# An antibody Fv against an Xre/MbcA/ParS-like antitoxin domain

The binder covers a target surface made of a loop with two adjacent histidines, neighbouring helices that expose hydrophobic side chains and a glutamate, and the C-terminal tail. The target is an antitoxin Xre/MbcA/ParS-like toxin-binding domain-containing protein from Gammaproteobacteria, and the binder is an antibody Fv.

Target sequence: MQLNPKRADATQVVNKATLKAAQYLQLTQKELSQIVGVSTPQVSRLFNSGTLCINQNTKEWECALLFLRLIRSLEGIVGEDPHQAREWLYSYNHHLAEKPIEMIKNIPGLNEVVSYLDAMRGQG

Starting design: VH: QVQLKESGPGLVAPSQSLSITCTVSGFSLTSSSVSWIRQPPGKGLEWLGVISPLGRTRYNSAFLSRLSISKDNSKSQVFLKMNSLQTDDTAIYYCVRERFGPLDVWGAGTTVTVSS VL: DVLMTQTPLSLPVSLGDQASISCRSSQSLVRPNFPTFLEWYLQKPGQSPQLLIYKASNRFSGVPDRFSGSGSGTDFTLKINRVEAEDLGLYYCFQSSYSPFTFGGGTKLEIK

Backbone model:
């Protein structure tokens, strides 16, 4: 049975967007592996050859969607400036009491940072 | 409408523990943080701590060893517990909706007196 | 800890006067890529505090336009253009740029 073309397109879109977001922030392959929950070899193949490693209906898919939402919300606050976005991610955040880059390496922390950014965008 | 209501013991003996319940309505504890603030008699406001929508807590370091904040989302309740009370812990205690900085809706406060 | 120093401690006024309250932080509240988390609150006699100004200069919903906030860095000001009787009470500044979050000591706005 052939895959639905729209679903295959969605898988490509999420993998490509995740790769582009990681490159935008200049994340290491190890950092992306920890954020999304895919292995370091899978991340390396995504970076080097475009081999898709994030499949629908997985934990890794949900982490990737949260990571992409994080980037979109962060850009709403700091603008489309990769240096400012990266500096925010690596700076200690007093509301979160941690560096966001460390928090987003597990599911509870990733959810909390997304919630924080969404609330910051909605203030006012 | 958004409301927060504190319910506490009123009078507590020194060295005992304080428990205050904050009941919220008009918003979900999964969408907003709740902070605890106190005001000793004739003095200013003091931030005690906060609980986030996902249940992460942050405390003023002056209270870290004896303060805990928890919640029950399904009951719309936030709980403050403070151990080893002394007379200088006498204050009005407020629970407040925090929007990651701004404290936009305050409870009426509950007075706690620590006296032997 | 960030110390928030308010001046004056007491501000006697006549109704209709312009009032100005200063708040100074012991370190800059400006952080790269963050709003300046400086708020102003009014506590009327017998009431809980209420939010007036957030992010240094934005009026909260329902706050009359005679209230304005300004400043950045370490120096912040709340101005009341024409004081009314309902404006009397204790004013507090509050910072949440650095944990622990801290209030100023308060300024009492009162009739001469």

Every structure here, and every gain, loss or unchanged result, is a computed estimate and not a measurement. Numbering runs sequentially along each chain, without an antibody numbering scheme. Binder residues are marked heavy or light, and unmarked residues belong to the target.

At the start, light CDR3 lies against H94 and H95, while light CDR1 reaches Q84, W88 and M120. Heavy CDR2 faces L96, A97 and E112, and heavy CDR3 meets Y116, A119 and Q123. Each mutant is made from, and compared with, the working design, which is the best one so far.

## The histidine loop and the neighbouring glutamate

The first mutant combines heavy E98F and heavy G101L in CDR3, and it comes out ahead in the prediction. Heavy E98 has no stable target contact, whereas the phenylalanine rests against H95. Heavy G101 only grazes H95, and the leucine reaches Q123. Heavy F100 also gains contact with M120 and Q123, although hydrogen bonds from heavy S52 to E112 and from the heavy R99 backbone to Q123 disappear. Added nonpolar packing plausibly outweighs those losses, but neither mutation can be credited alone. Both enter the working design.

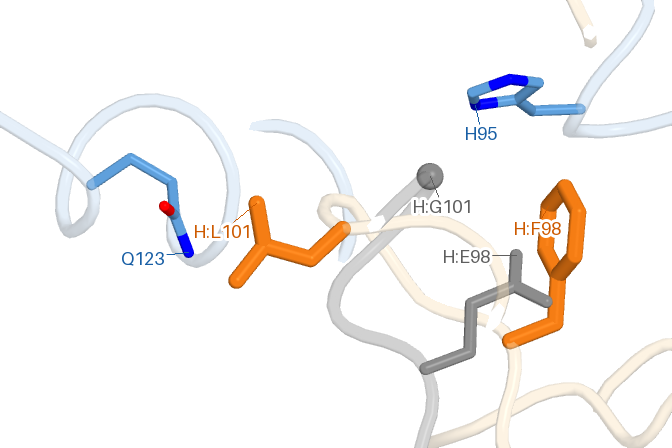
Heavy E98F and heavy G101L are shown with target H95 and Q123, with old side chains in gray, new ones in orange and target residues in blue. In every panel, a dashed line is a polar contact in that particular model; the text counts only contacts that most of the models share.

With heavy S52T in CDR2, the modelled interaction gets stronger. The serine only brushes E112, while threonine lightly touches H95, L96 and A97 as well. Nearby, heavy R56 settles against target A97 and E98. The extra methyl group may fill a small space and help position the surrounding loop. The threonine is carried forward.

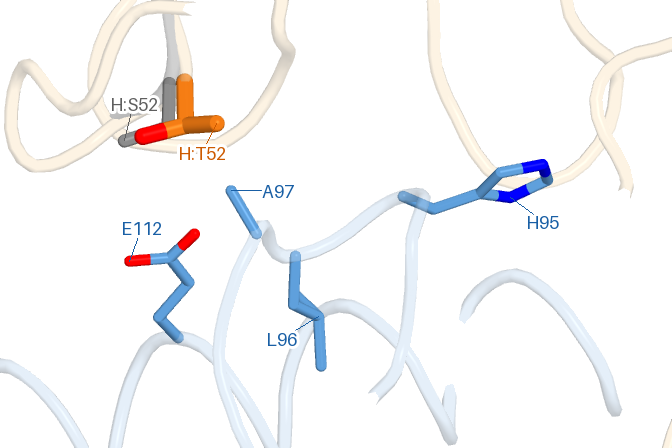
Heavy S52T is shown with target H95, L96, A97 and E112.

Light Y98H, in CDR3, is computed to be unfavorable. Tyrosine lies against H94, which the smaller, more polar histidine ring hardly reaches. Heavy R58 also loses a hydrogen bond to the A97 backbone. Poorer cover of H94 may contribute to the result, and the tyrosine stays.

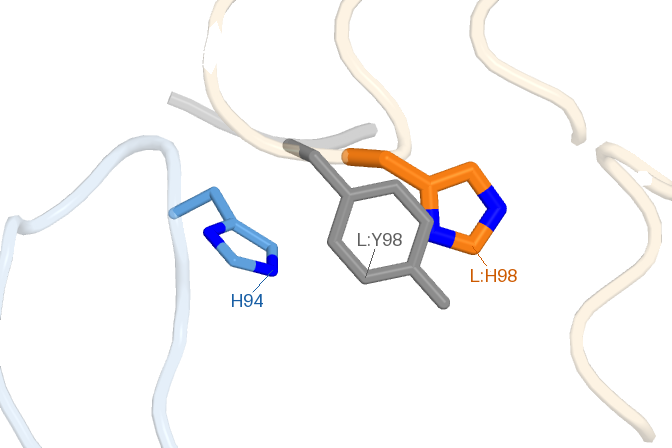
Light Y98H is shown beside target H94.

Heavy P53D, in CDR2, comes out behind in the prediction. Both residues sit against E112, but aspartate brings a negative charge close to that glutamate, so repulsion is a likely cause. Losing proline's rigidity could matter too. Light N33 gains a hydrogen bond to the Q84 backbone, while heavy R58 loses its bond to A97. The proline is retained.

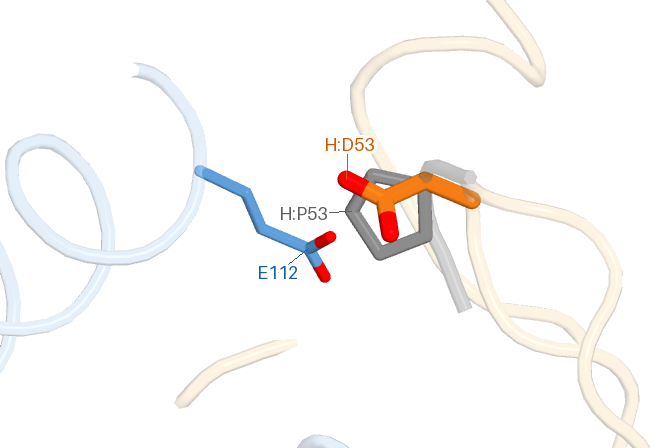
Heavy P53D is shown beside target E112.

## The heavy and light CDR3 loops

Heavy R99G leaves the modelled interaction about the same. The arginine only skims H95, S115 and A119, and glycine makes no lasting contact. Light K55 gains a hydrogen bond to Q123 as heavy F100 leaves M120. The long side chain appears to contribute little directly, but removing it brings no advantage, so the working design is unchanged.

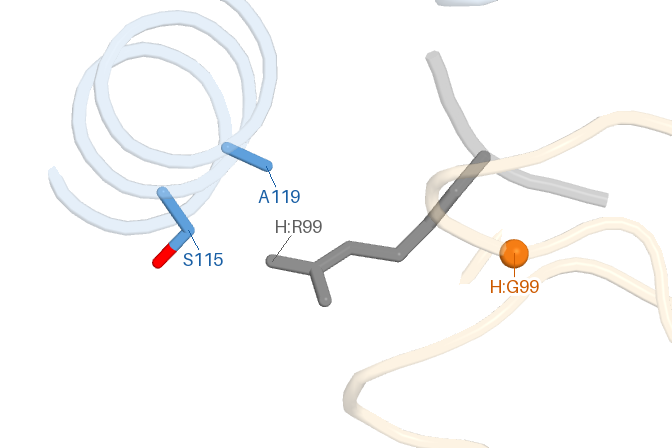
Heavy R99G is shown with target S115 and A119.

The pairing of heavy F98L with light Y98T is computed to be roughly neutral. Both aromatic contacts with the histidine loop fade: leucine no longer holds H95, and threonine scarcely meets H94. Heavy R58 loses its bond to A97, heavy F100 trades M120 and Q123 for S115, and light N33 and light F34 both reach I77. These new contacts may compensate, though the pair does not reveal what either mutation does alone. Neither is kept.

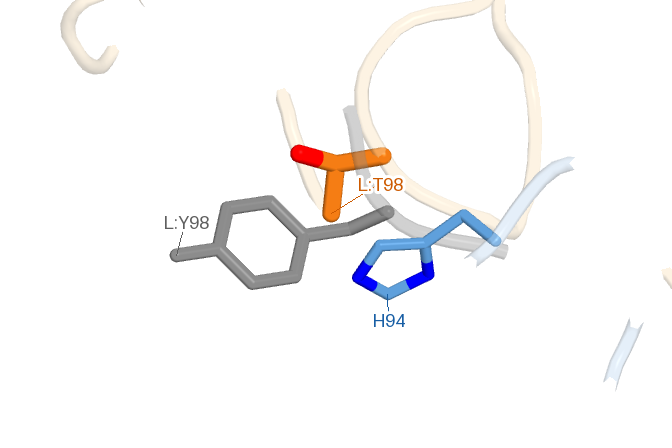
Light Y98T is shown beside target H94.

When heavy R99G and light Y98H are combined, the modelled interaction gets much weaker. As in the single mutants, glycine gives up the arginine's faint contacts and histidine loses most of the tyrosine's contact with H94. Nothing else changes at the interface, so the contacts do not explain the size of the drop. A mutation that is neutral alone may still be costly in combination. The pair is dropped.

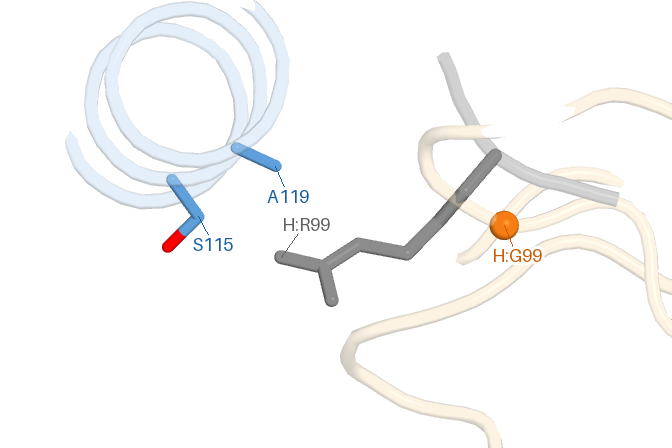
Heavy R99G is shown near target S115 and A119.

## Heavy CDR2 between loop and helix

Heavy T52N is computed to be strongly unfavorable. Asparagine replaces the threonine's glancing contacts with a hydrogen bond to the L96 backbone. Around it, heavy L54 moves from E112 to M103 and G109, heavy R56 leaves A97, and heavy R58 loses its bond to the A97 backbone. The new bond seems to come at the expense of the loop's overall fit, and threonine remains.

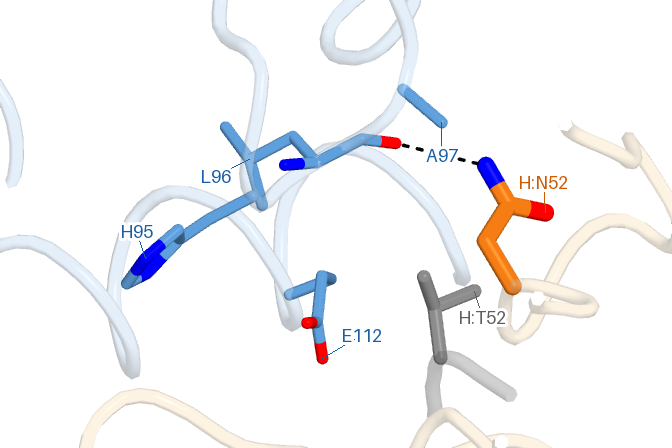
Heavy T52N is shown with target H95, L96, A97 and E112.

The heavy T52R mutant falls behind in the prediction. Where threonine makes only slight contact, arginine lies against L96, hydrogen bonds to its backbone and forms a salt bridge with E112. However, heavy R56 comes away from target A97 and E98, and light R31 from H94. The charge suits the site, but the bulk probably displaces useful neighbours. The mutation is not adopted.

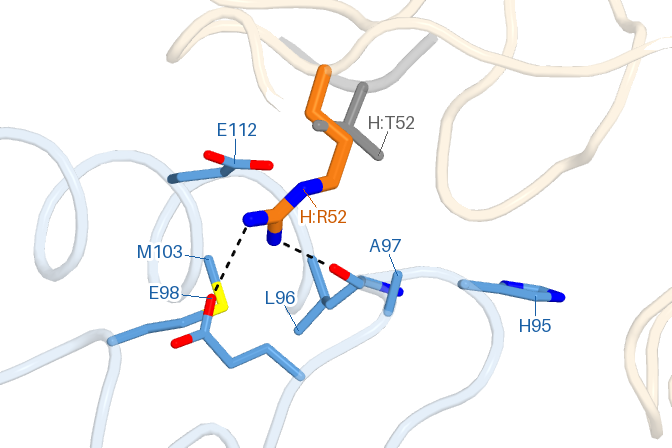
Heavy T52R is shown with target H95, L96, A97, E98, M103 and E112.

With heavy T52Y, the modelled interaction gets weaker. Tyrosine presses against H95, L96 and A97, which threonine only brushes, and hydrogen bonds to the H94 backbone. Heavy R56 gains a bond to the L96 backbone but leaves target E98, while heavy R58 loses packing with A97 and light R31 with H94. Again, a larger residue appears to make its own contacts at its neighbours' expense. The working design keeps threonine.

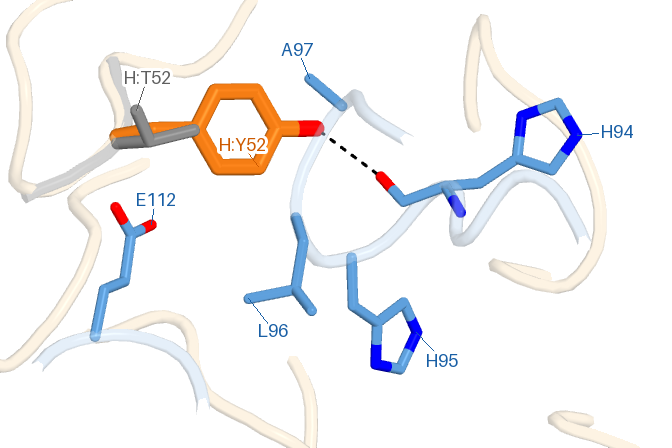
Heavy T52Y is shown with target H94, H95, L96, A97 and E112.

Heavy T52A together with light Y98I comes out far behind in the prediction. Alanine keeps only faint contact with L96 and E112, and isoleucine makes little of the tyrosine's contact with H94. Heavy R58 loses both its packing and its hydrogen bond at A97. Loosening two parts of the same target loop could explain the drop, but the blame cannot be divided between the mutations. Both are discarded.

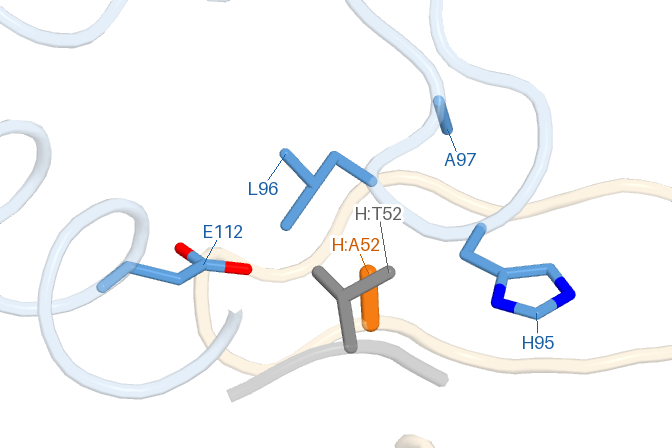
Heavy T52A is shown with target H95, L96, A97 and E112.

## The target's C-terminal tail

Heavy P102R, in CDR3, is computed to be favorable. Proline merely grazes H95, whereas arginine hydrogen bonds to the Q123 backbone. Heavy L101 shifts from Q123 onto Y116, A119 and M120, a hydrophobic patch better suited to leucine, while heavy F100 gives up M120 and Q123. The benefit may come from the new bond, from a loop that can repack without proline, or from both. This mutant becomes the working design.

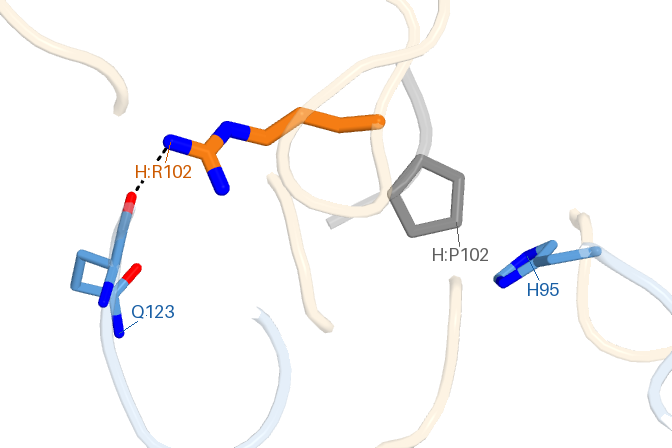
Heavy P102R is shown with target H95 and Q123.

Light Y54F, in the framework, comes out about level in the prediction. Removing the hydroxyl removes a hydrogen bond to Q123, and the ring rests against G124 instead. The exchange looks even, which suggests that this bond is dispensable. The tyrosine is left in place.

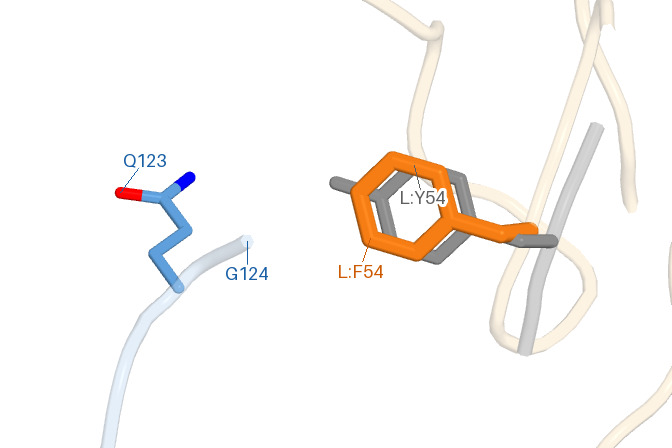
Light Y54F is shown with target Q123 and G124.

## The light CDR3 backbone

Light S96E with light S99G makes no appreciable difference to the modelled interaction. Glutamate still lies against H95 but lacks the serine's backbone and side-chain hydrogen bonds to it. Glycine loses packing with H94 yet keeps the backbone hydrogen bond, which needs no side chain. The contacts do not show why the losses are tolerated. Neither mutation is carried forward.

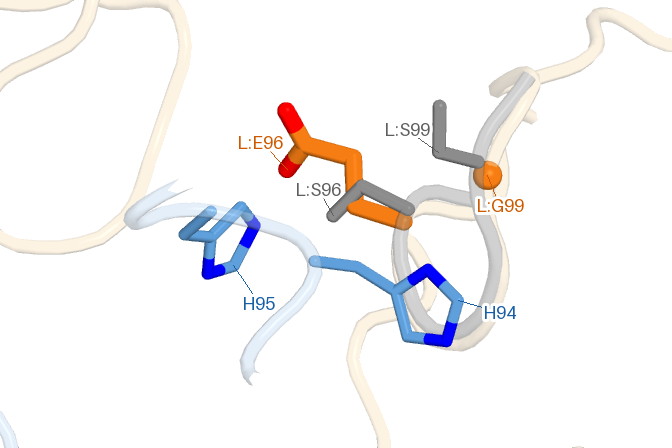
Light S96E and light S99G are shown with target H94 and H95.

## The whole interface

The best design carries heavy S52T, heavy E98F, heavy G101L and heavy P102R, with the light chain unchanged. It comes out far ahead of the starting design in the prediction, and its interface is modelled with confidence.

Final design: VH: QVQLKESGPGLVAPSQSLSITCTVSGFSLTSSSVSWIRQPPGKGLEWLGVITPLGRTRYNSAFLSRLSISKDNSKSQVFLKMNSLQTDDTAIYYCVRFRFLRLDVWGAGTTVTVSS VL: DVLMTQTPLSLPVSLGDQASISCRSSQSLVRPNFPTFLEWYLQKPGQSPQLLIYKASNRFSGVPDRFSGSGSGTDFTLKINRVEAEDLGLYYCFQSSYSPFTFGGGTKLEIK

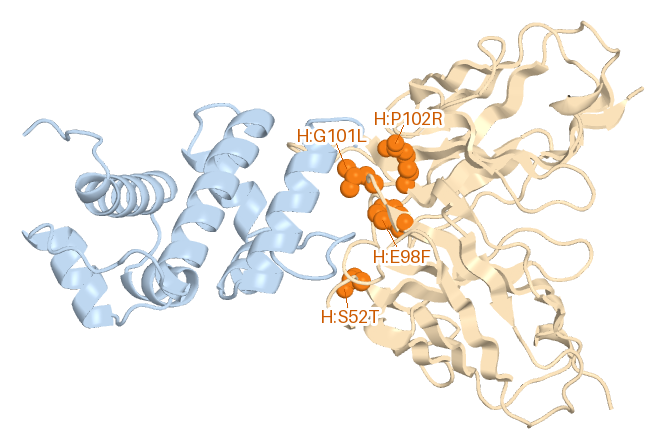
The final complex is shown with the target in pale blue, the binder in pale orange and the side chains that differ from the start as orange spheres.

The predictions favor aromatic side chains around the target's histidines: heavy F98 and light F37 at H95, light Y98 at H94, and light F101 at both. Light S96 and light S99 add hydrogen bonds there, though they tolerate replacement as a pair. On the helices, the favored design offers hydrophobic cover, with heavy L101 on Y116, A119 and M120 and light F34 on W88, Y116 and M120. At the tail, it uses a long hydrogen-bond donor, heavy R102, to reach the Q123 backbone.

In heavy CDR2, the predictions prefer a compact threonine at heavy position 52, with heavy R56 and heavy R58 lying against A97. They disfavor asparagine, arginine or tyrosine in place of that threonine, despite the hydrogen bonds these add. They also argue against aspartate at heavy position 53 beside E112, and against replacing light Y98 with a smaller residue, since no mutant that does so comes out ahead.